# Shaping a minibinder against thioredoxin

The starting design is a helical minibinder of 94 residues that sets two helices against thioredoxin from Bacillales. Every structure and every effect on binding described here is computed rather than measured.

Target sequence: MLAVNDTTFRNSVKQQGVTLVDFGAPWCPPCKVLKPILDELGEEYGENLSVLEVNCDESPAVATEYGIMSMPTVLVFHNGEPVEKLVGLRPKAAYESLLSKYV

Starting design: HHLSPKNLREARRALRNMYFVIKKAIEELGLAGSLGAVKQIGKDYKEAMVDLDVDEGDFEDLMDDVYDVVETTEDPEEAIDQVKDLVQDFVDSL

Co-folded model of the target and the binder:
Amino acid sequence: MLAVNDTTFRNSVKQQGVTLVDFGAPWCPPCKVLKPILDELGEEYGENLSVLEVNCDESPAVATEYGIMSMPTVLVFHNGEPVEKLVGLRPKAAYESLLSKYV
Amino acid sequence: HHLSPKNLREARRALRNMYFVIKKAIEELGLAGSLGAVKQIGKDYKEAMVDLDVDEGDFEDLMDDVYDVVETTEDPEEAIDQVKDLVQDFVDSL
Repeated sequence: MLAVNDTTFRNSVKQQGVTLVDFGAPWCPPCKVLKPILDELGEEYGENLSVLEVNCDESPAVATEYGIMSMPTVLVFHNGEPVEKLVGLRPKAAYESLLSKYV
Repeated sequence: HHLSPKNLREARRALRNMYFVIKKAIEELGLAGSLGAVKQIGKDYKEAMVDLDVDEGDFEDLMDDVYDVVETTEDPEEAIDQVKDLVQDFVDSL
């Protein structure tokens, strides 16, 4: 996953294609469980999927902009627009099923 | 000991996030089905609290009350509201 912040977030979301944005924090146990799942998806999908991570403690502006109330929360962007929001820890299959709609 | 300003902010955020994780477990699994998951959540967040210098015993006392609510309350929405209040009271006590 590529770490992004309040400064780099907007330029890191693909204007064409699919981007997953993982909103988490260091104190968040389920975020640590999700991270290898998202890393694996990024490897499997290659250039067809961009995977970003945001530390909500370090980047509160992005988290506030998208109304992140709990972590982990994953936003799915398609062609630069948010199209899906997955709240909480979800299995890899949930992401694969969701991504089949866009990738 | 007083928590550092950074640890205080992070502990409060972690505790509120724990509430949402518990709420989701109750909503998805039901009260009876969620108890094992809620206990695991408490165990995982205990490590985070210790790393942030929150008193381990105080956090364990909070979680014992949370487990009692999940075990004894009949209505999932009432249980979620009671857990919210327990967690908020703990947050306010920091």

On the binder's first helix, Glu10, Arg13, Ala14 and Asn17 gather around the target's Trp27. Arg13 forms a salt bridge with target Asp57, which also lies near Glu10. Asn17 touches target Ser70 and hydrogen-bonds to the backbone of target Met71. Further along, binder Phe20 meets Ser70, and binder Lys24 rests on target Val87 and Gly88, close to Arg90. On the second helix, Asp44 and Tyr45 cover target Pro29, with Tyr45 also reaching Pro30.

Each trial modifies the incumbent, the best design so far, and is compared with it. All substitutions are in the binder.

## Trial 1

What does A14Y+D44L+A48W do?

Prediction: Binding is much weaker. In the incumbent, Ala14 sits against target Trp27, Ala48 grazes it, and Asp44 meets target Pro29. The variant cannot be placed reliably. Two new aromatic rings may crowd Trp27, but the three effects cannot be separated.

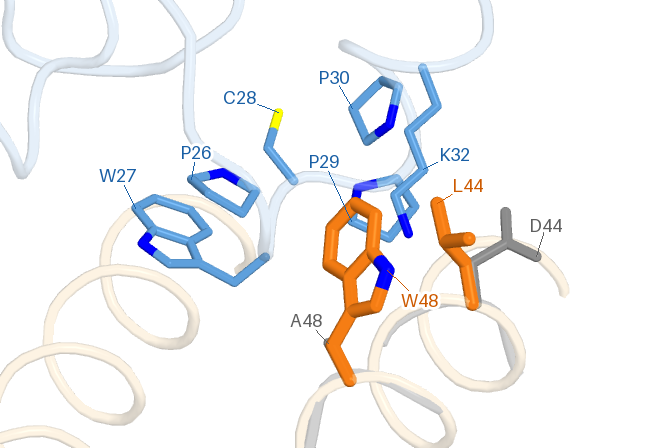
A48W and D44L are overlaid on the incumbent's pose near target Trp27 and Pro29, with old side chains gray, new ones orange and target residues blue. Here and below, any dashes link polar atoms that lie close in one sampled model; the text counts only contacts that most of the models share.

## Trial 2

How does R13V fare?

Prediction: It brings a large loss in binding. Arg13 lies against target Trp27 and pairs with Asp57, whereas valine is short and uncharged. No dependable binding mode emerges, possibly because the starting design relies on that salt bridge.

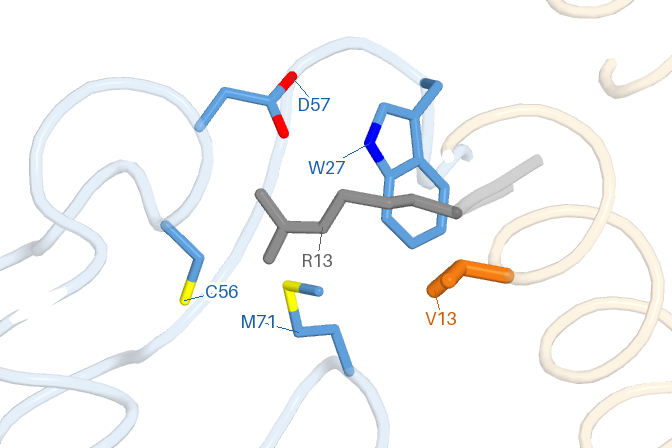
R13V is shown with target Trp27, Asp57 and Met71.

## Trial 3

What follows from R13I?

Prediction: Binding is again much weaker. Isoleucine offers more nonpolar surface than valine but cannot pair with target Asp57 either. The binder's placement is uncertain, so the new contacts are unknown.

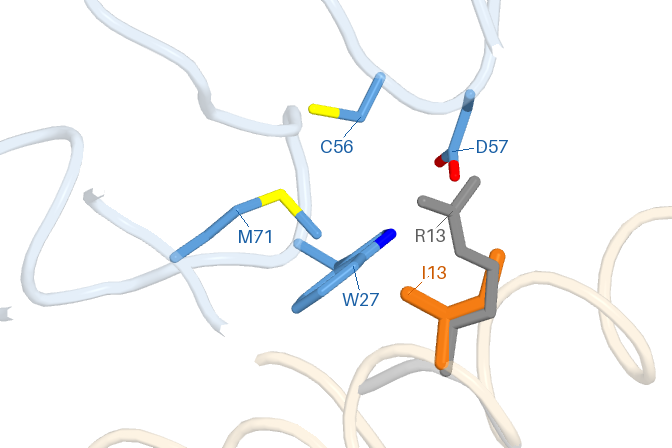
R13I is overlaid on the incumbent's pose beside target Trp27 and Asp57.

## Trial 4

What is the effect of D44N?

Prediction: A large loss in binding results. Asp44 contacts target Pro29, and asparagine keeps roughly its shape while removing the charge. The variant has no convincing position on the target, which the proline contact alone does not explain.

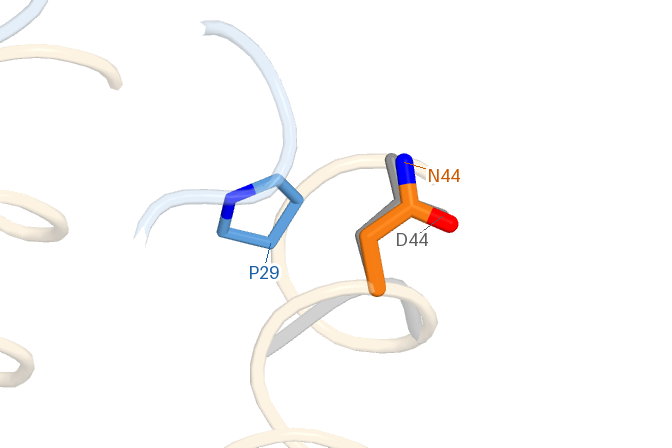
D44N is superimposed on the incumbent's pose next to target Pro29.

## Trial 5

How does A14L+A48V+L52F compare?

Prediction: Binding is far weaker. Ala14 rests on target Trp27, while Ala48 and Leu52 only brush it. Enlarging all three may overfill the space around the ring, though the modelled complex is too uncertain to show this, and no single substitution can be blamed.

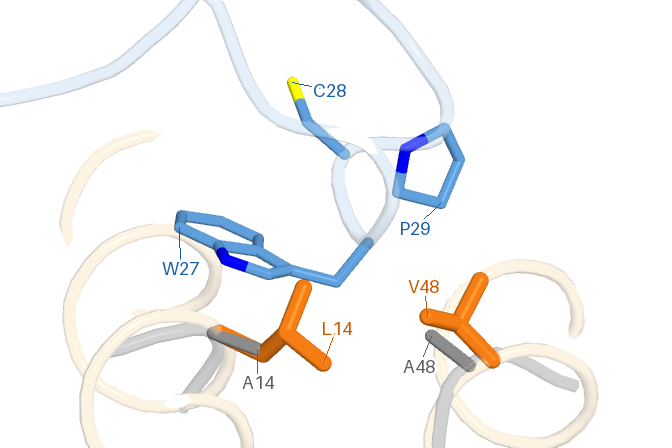
A14L and A48V are overlaid on the incumbent's pose near target Trp27, Cys28 and Pro29.

## Trial 6

What happens with R13A+N17R+F20W?

Prediction: The loss in binding is large. The substitutions remove the salt bridge to target Asp57, replace the amide that bonds to target Met71, and enlarge the ring beside target Ser70. Any of these could contribute, and no trustworthy arrangement emerges.

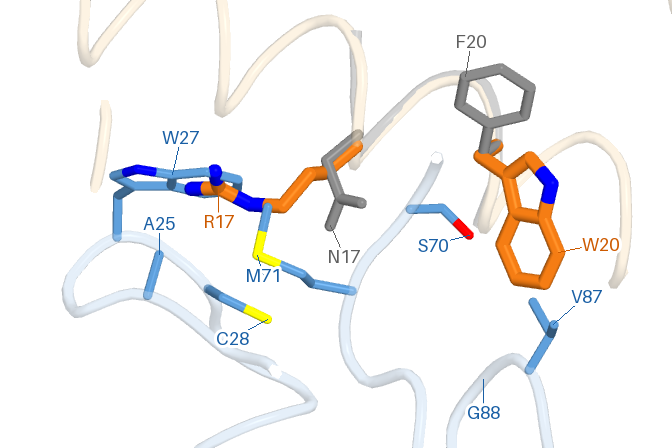
N17R and F20W are laid onto the incumbent's pose near target Trp27, Ser70 and Met71.

## Trial 7

Where does R13L+D44H+Y45F lead?

Prediction: It leads to much weaker binding. Both contacting helices change: Arg13 faces target Trp27 and Asp57, while Asp44 and Tyr45 face the target's Pro29 region. Without a reliable model of the complex, the cause stays unresolved.

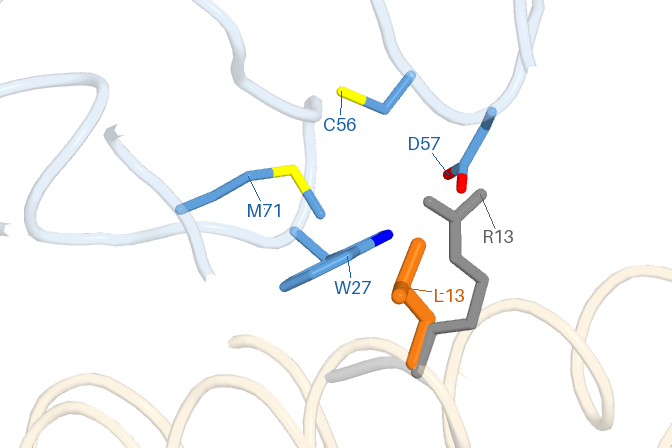
R13L is superimposed on the incumbent's pose beside target Trp27 and Asp57.

## Trial 8

What does F20R change?

Prediction: Binding is weaker, and the starting design remains the incumbent. Phe20 lays a ring against target Ser70. A flexible, charged arginine probably covers that loop less well, although its position cannot be established.

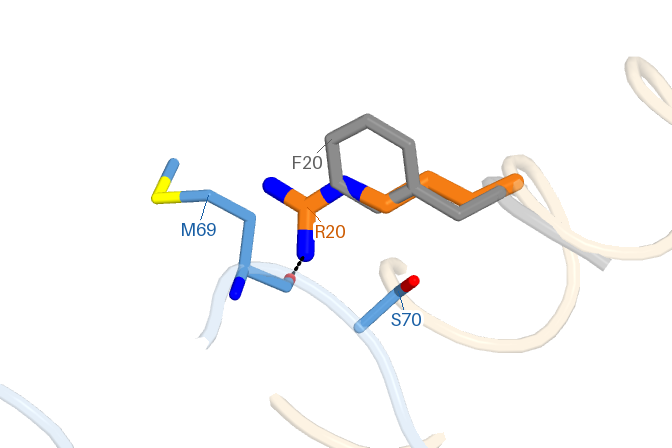
F20R is shown with target Met69 and Ser70.

## Trial 9

How does E10T fare?

Prediction: Binding is stronger, and E10T is carried forward. Both side chains contact target Trp27, but glutamate also puts a negative charge near target Asp57. Neutral threonine likely relieves that repulsion while preserving the packing.

In this new incumbent, binder Ala48 sits more fully against Trp27, and binder Arg13 engages Asp57 rather than the ring.

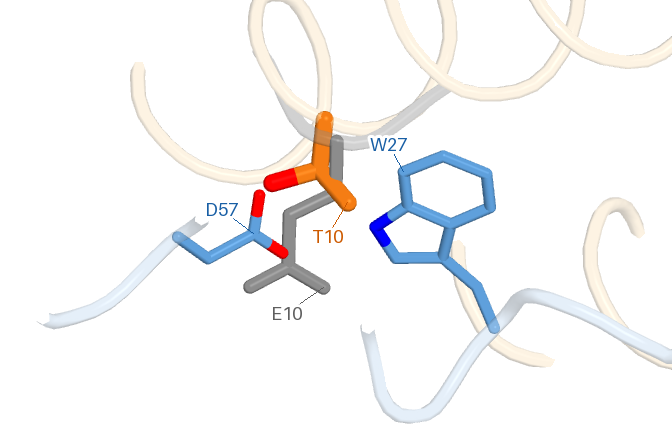
E10T appears beside target Trp27 and Asp57.

## Trial 10

What is the effect of A48V alone?

Prediction: It gives a gain in binding and joins E10T in the incumbent. Alanine reaches only target Trp27, whereas valine touches both Trp27 and Pro29, plausibly filling a small hydrophobic gap. The same substitution was part of the predicted loss in trial 5, with other changes and a different incumbent, so a group's outcome need not apply to each member.

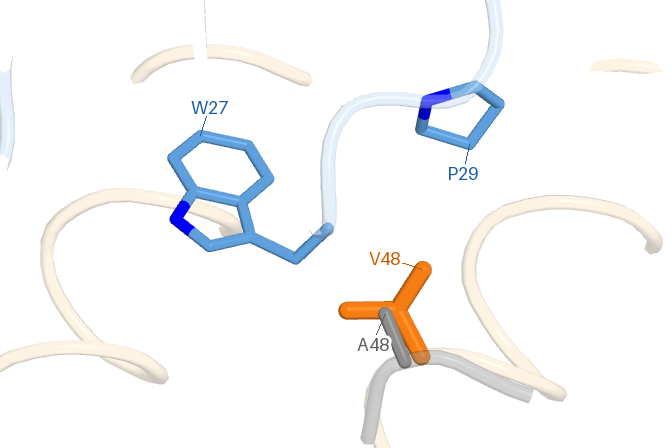
A48V is shown with target Trp27 and Pro29.

## Trial 11

What follows from Y45F?

Prediction: Binding becomes much weaker. Phenylalanine lies against target Pro29 and Pro30 just as tyrosine does. The missing hydroxyl apparently matters, but the contacts do not reveal why.

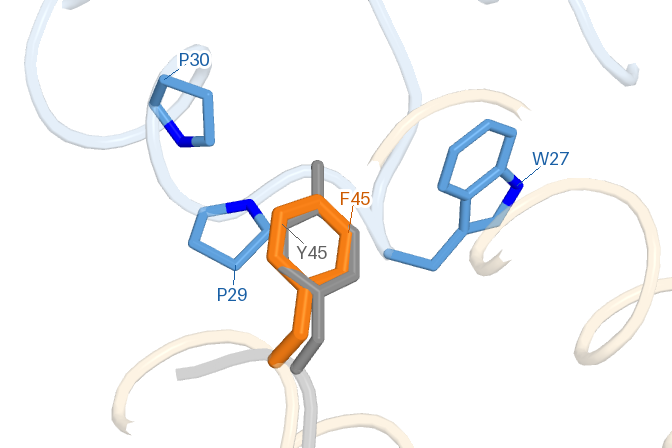
Y45F appears with target Trp27, Pro29 and Pro30.

## Trial 12

How does R13N compare?

Prediction: The result is a loss in binding. Arginine forms a salt bridge with target Asp57, while the shorter, neutral asparagine only skims Asp57 and Trp27. It seems to give up the charge pair with little in return.

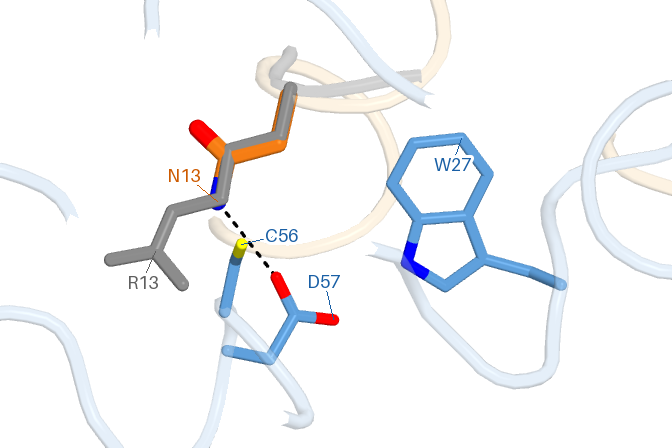
R13N is shown near target Trp27, Cys56 and Asp57.

## Trial 13

What does V48Y do?

Prediction: It causes a large loss in binding. Tyrosine keeps valine's contacts with target Trp27 and Pro29 and adds hydrogen bonds to target Lys32 and the Pro26 backbone. Binder Arg13 also regains contact with Trp27. These additions do not explain the result; perhaps the bulky ring strains a fit that suits valine.

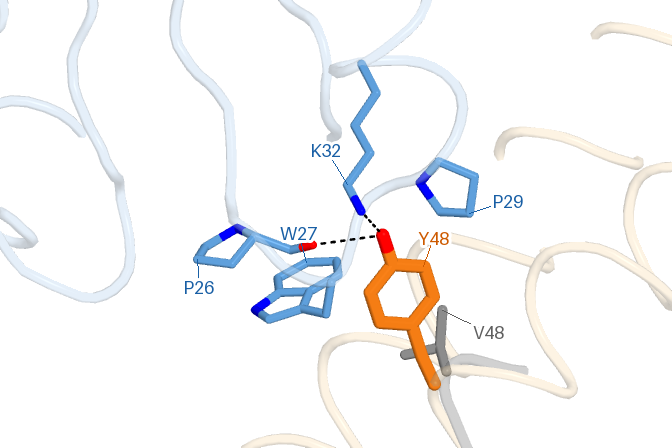
V48Y is shown among target Pro26, Trp27, Pro29 and Lys32.

## Trial 14

What happens when R13I is made in the present incumbent?

Prediction: Binding is far weaker, as in trial 3. Isoleucine leans on target Trp27 and gives up the salt bridge to Asp57. The nonpolar contact appears to be poor compensation.

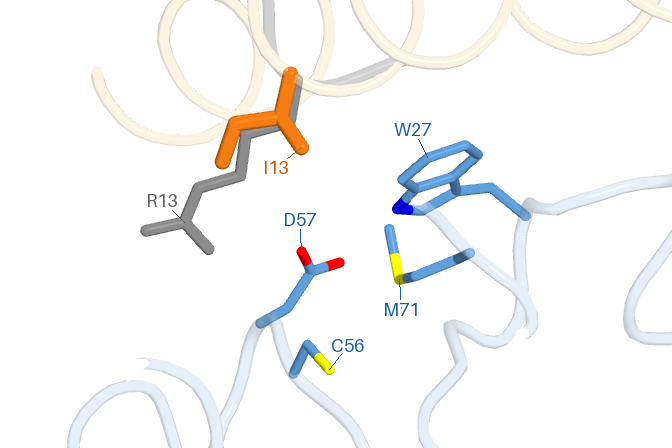
R13I appears beside target Trp27, Asp57 and Met71.

## Trial 15

Where does R13H lead?

Prediction: Binding is weaker. Histidine touches target Trp27 and Met71 and hydrogen-bonds to Asp57. That bond may be worth less than arginine's salt bridge, even with the extra packing.

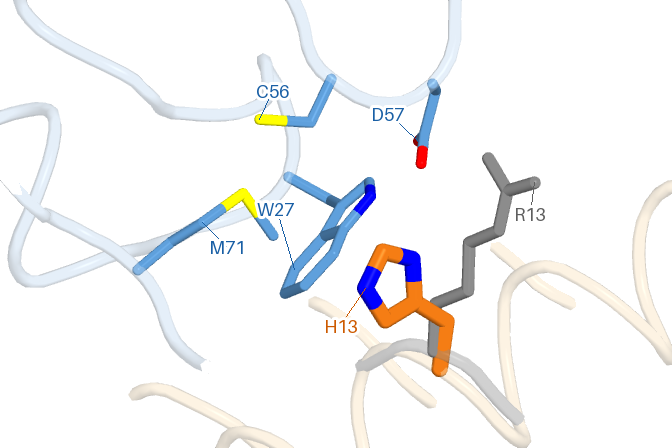
R13H is shown with target Trp27, Asp57 and Met71.

## Trial 16

How does R13A+K24Q+D65E fare?

Prediction: Binding is stronger, and all three substitutions are kept. Lys24 touches target Gly88 and holds a positive charge near target Arg90. Gln24 removes that charge and hydrogen-bonds to the backbone of target Val87, while binder Glu28 gains a salt bridge with Arg90.

Ala13 loses the bridge to target Asp57 and scarcely reaches Trp27. Position 65, on the binder's third helix, makes no lasting target contact before or after. Since every lone replacement of Arg13 gives a predicted loss, the changes near Arg90 plausibly outweigh a cost at position 13, but no variant isolates them.

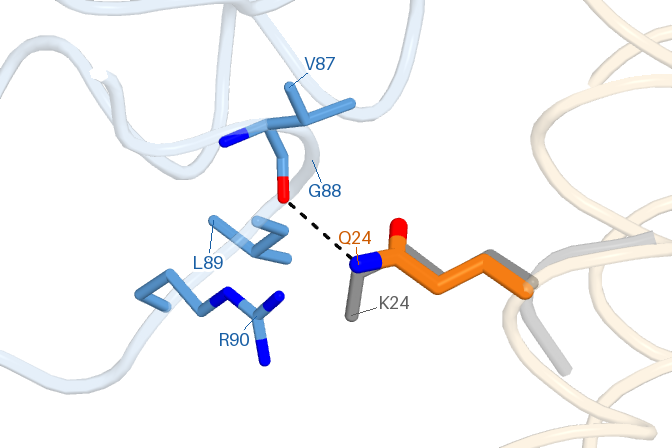
K24Q is shown with target Val87, Gly88, Leu89 and Arg90.

## The resulting design

The best design overall is E10T+R13A+K24Q+A48V+D65E. Its predicted binding is much stronger than that of the start, and its interface is modelled with confidence.

Final sequence: HHLSPKNLRTARAALRNMYFVIKQAIEELGLAGSLGAVKQIGKDYKEVMVDLDVDEGDFEDLMDEVYDVVETTEDPEEAIDQVKDLVQDFVDSL

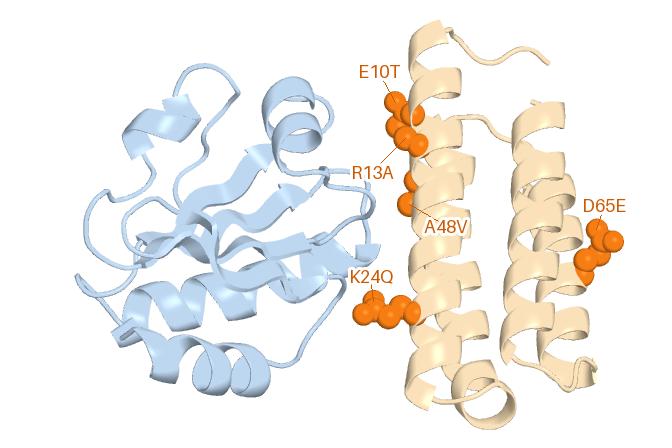
The whole final complex shows the target in pale blue and the binder in pale orange, with side chains that differ from the start as orange spheres.

## What this target wants from a binder

The predictions favor compact side chains around target Trp27 and Pro29: a neutral threonine at binder position 10, alanine at 14 and valine at 48. Binder Asp44 and Tyr45 cover the target's prolines, and even close analogues at either position bring large predicted losses.

Along the target's loops, the favored design uses amides to bond to the backbone, with binder Asn17 reaching Met71 and binder Gln24 reaching Val87, though neither position is tested alone. Binder Phe20 supplies a ring against target Ser70, and binder Glu28 complements target Arg90. At binder position 13, arginine beats every single replacement tried, yet alanine is tolerated in the final combination.

The predictions argue against negative charge near target Asp57, a bulky ring at binder position 48 and β-branched hydrophobic residues at 13. More tentatively, they disfavor positive charge near target Arg90 and enlarging several residues around Trp27 at once.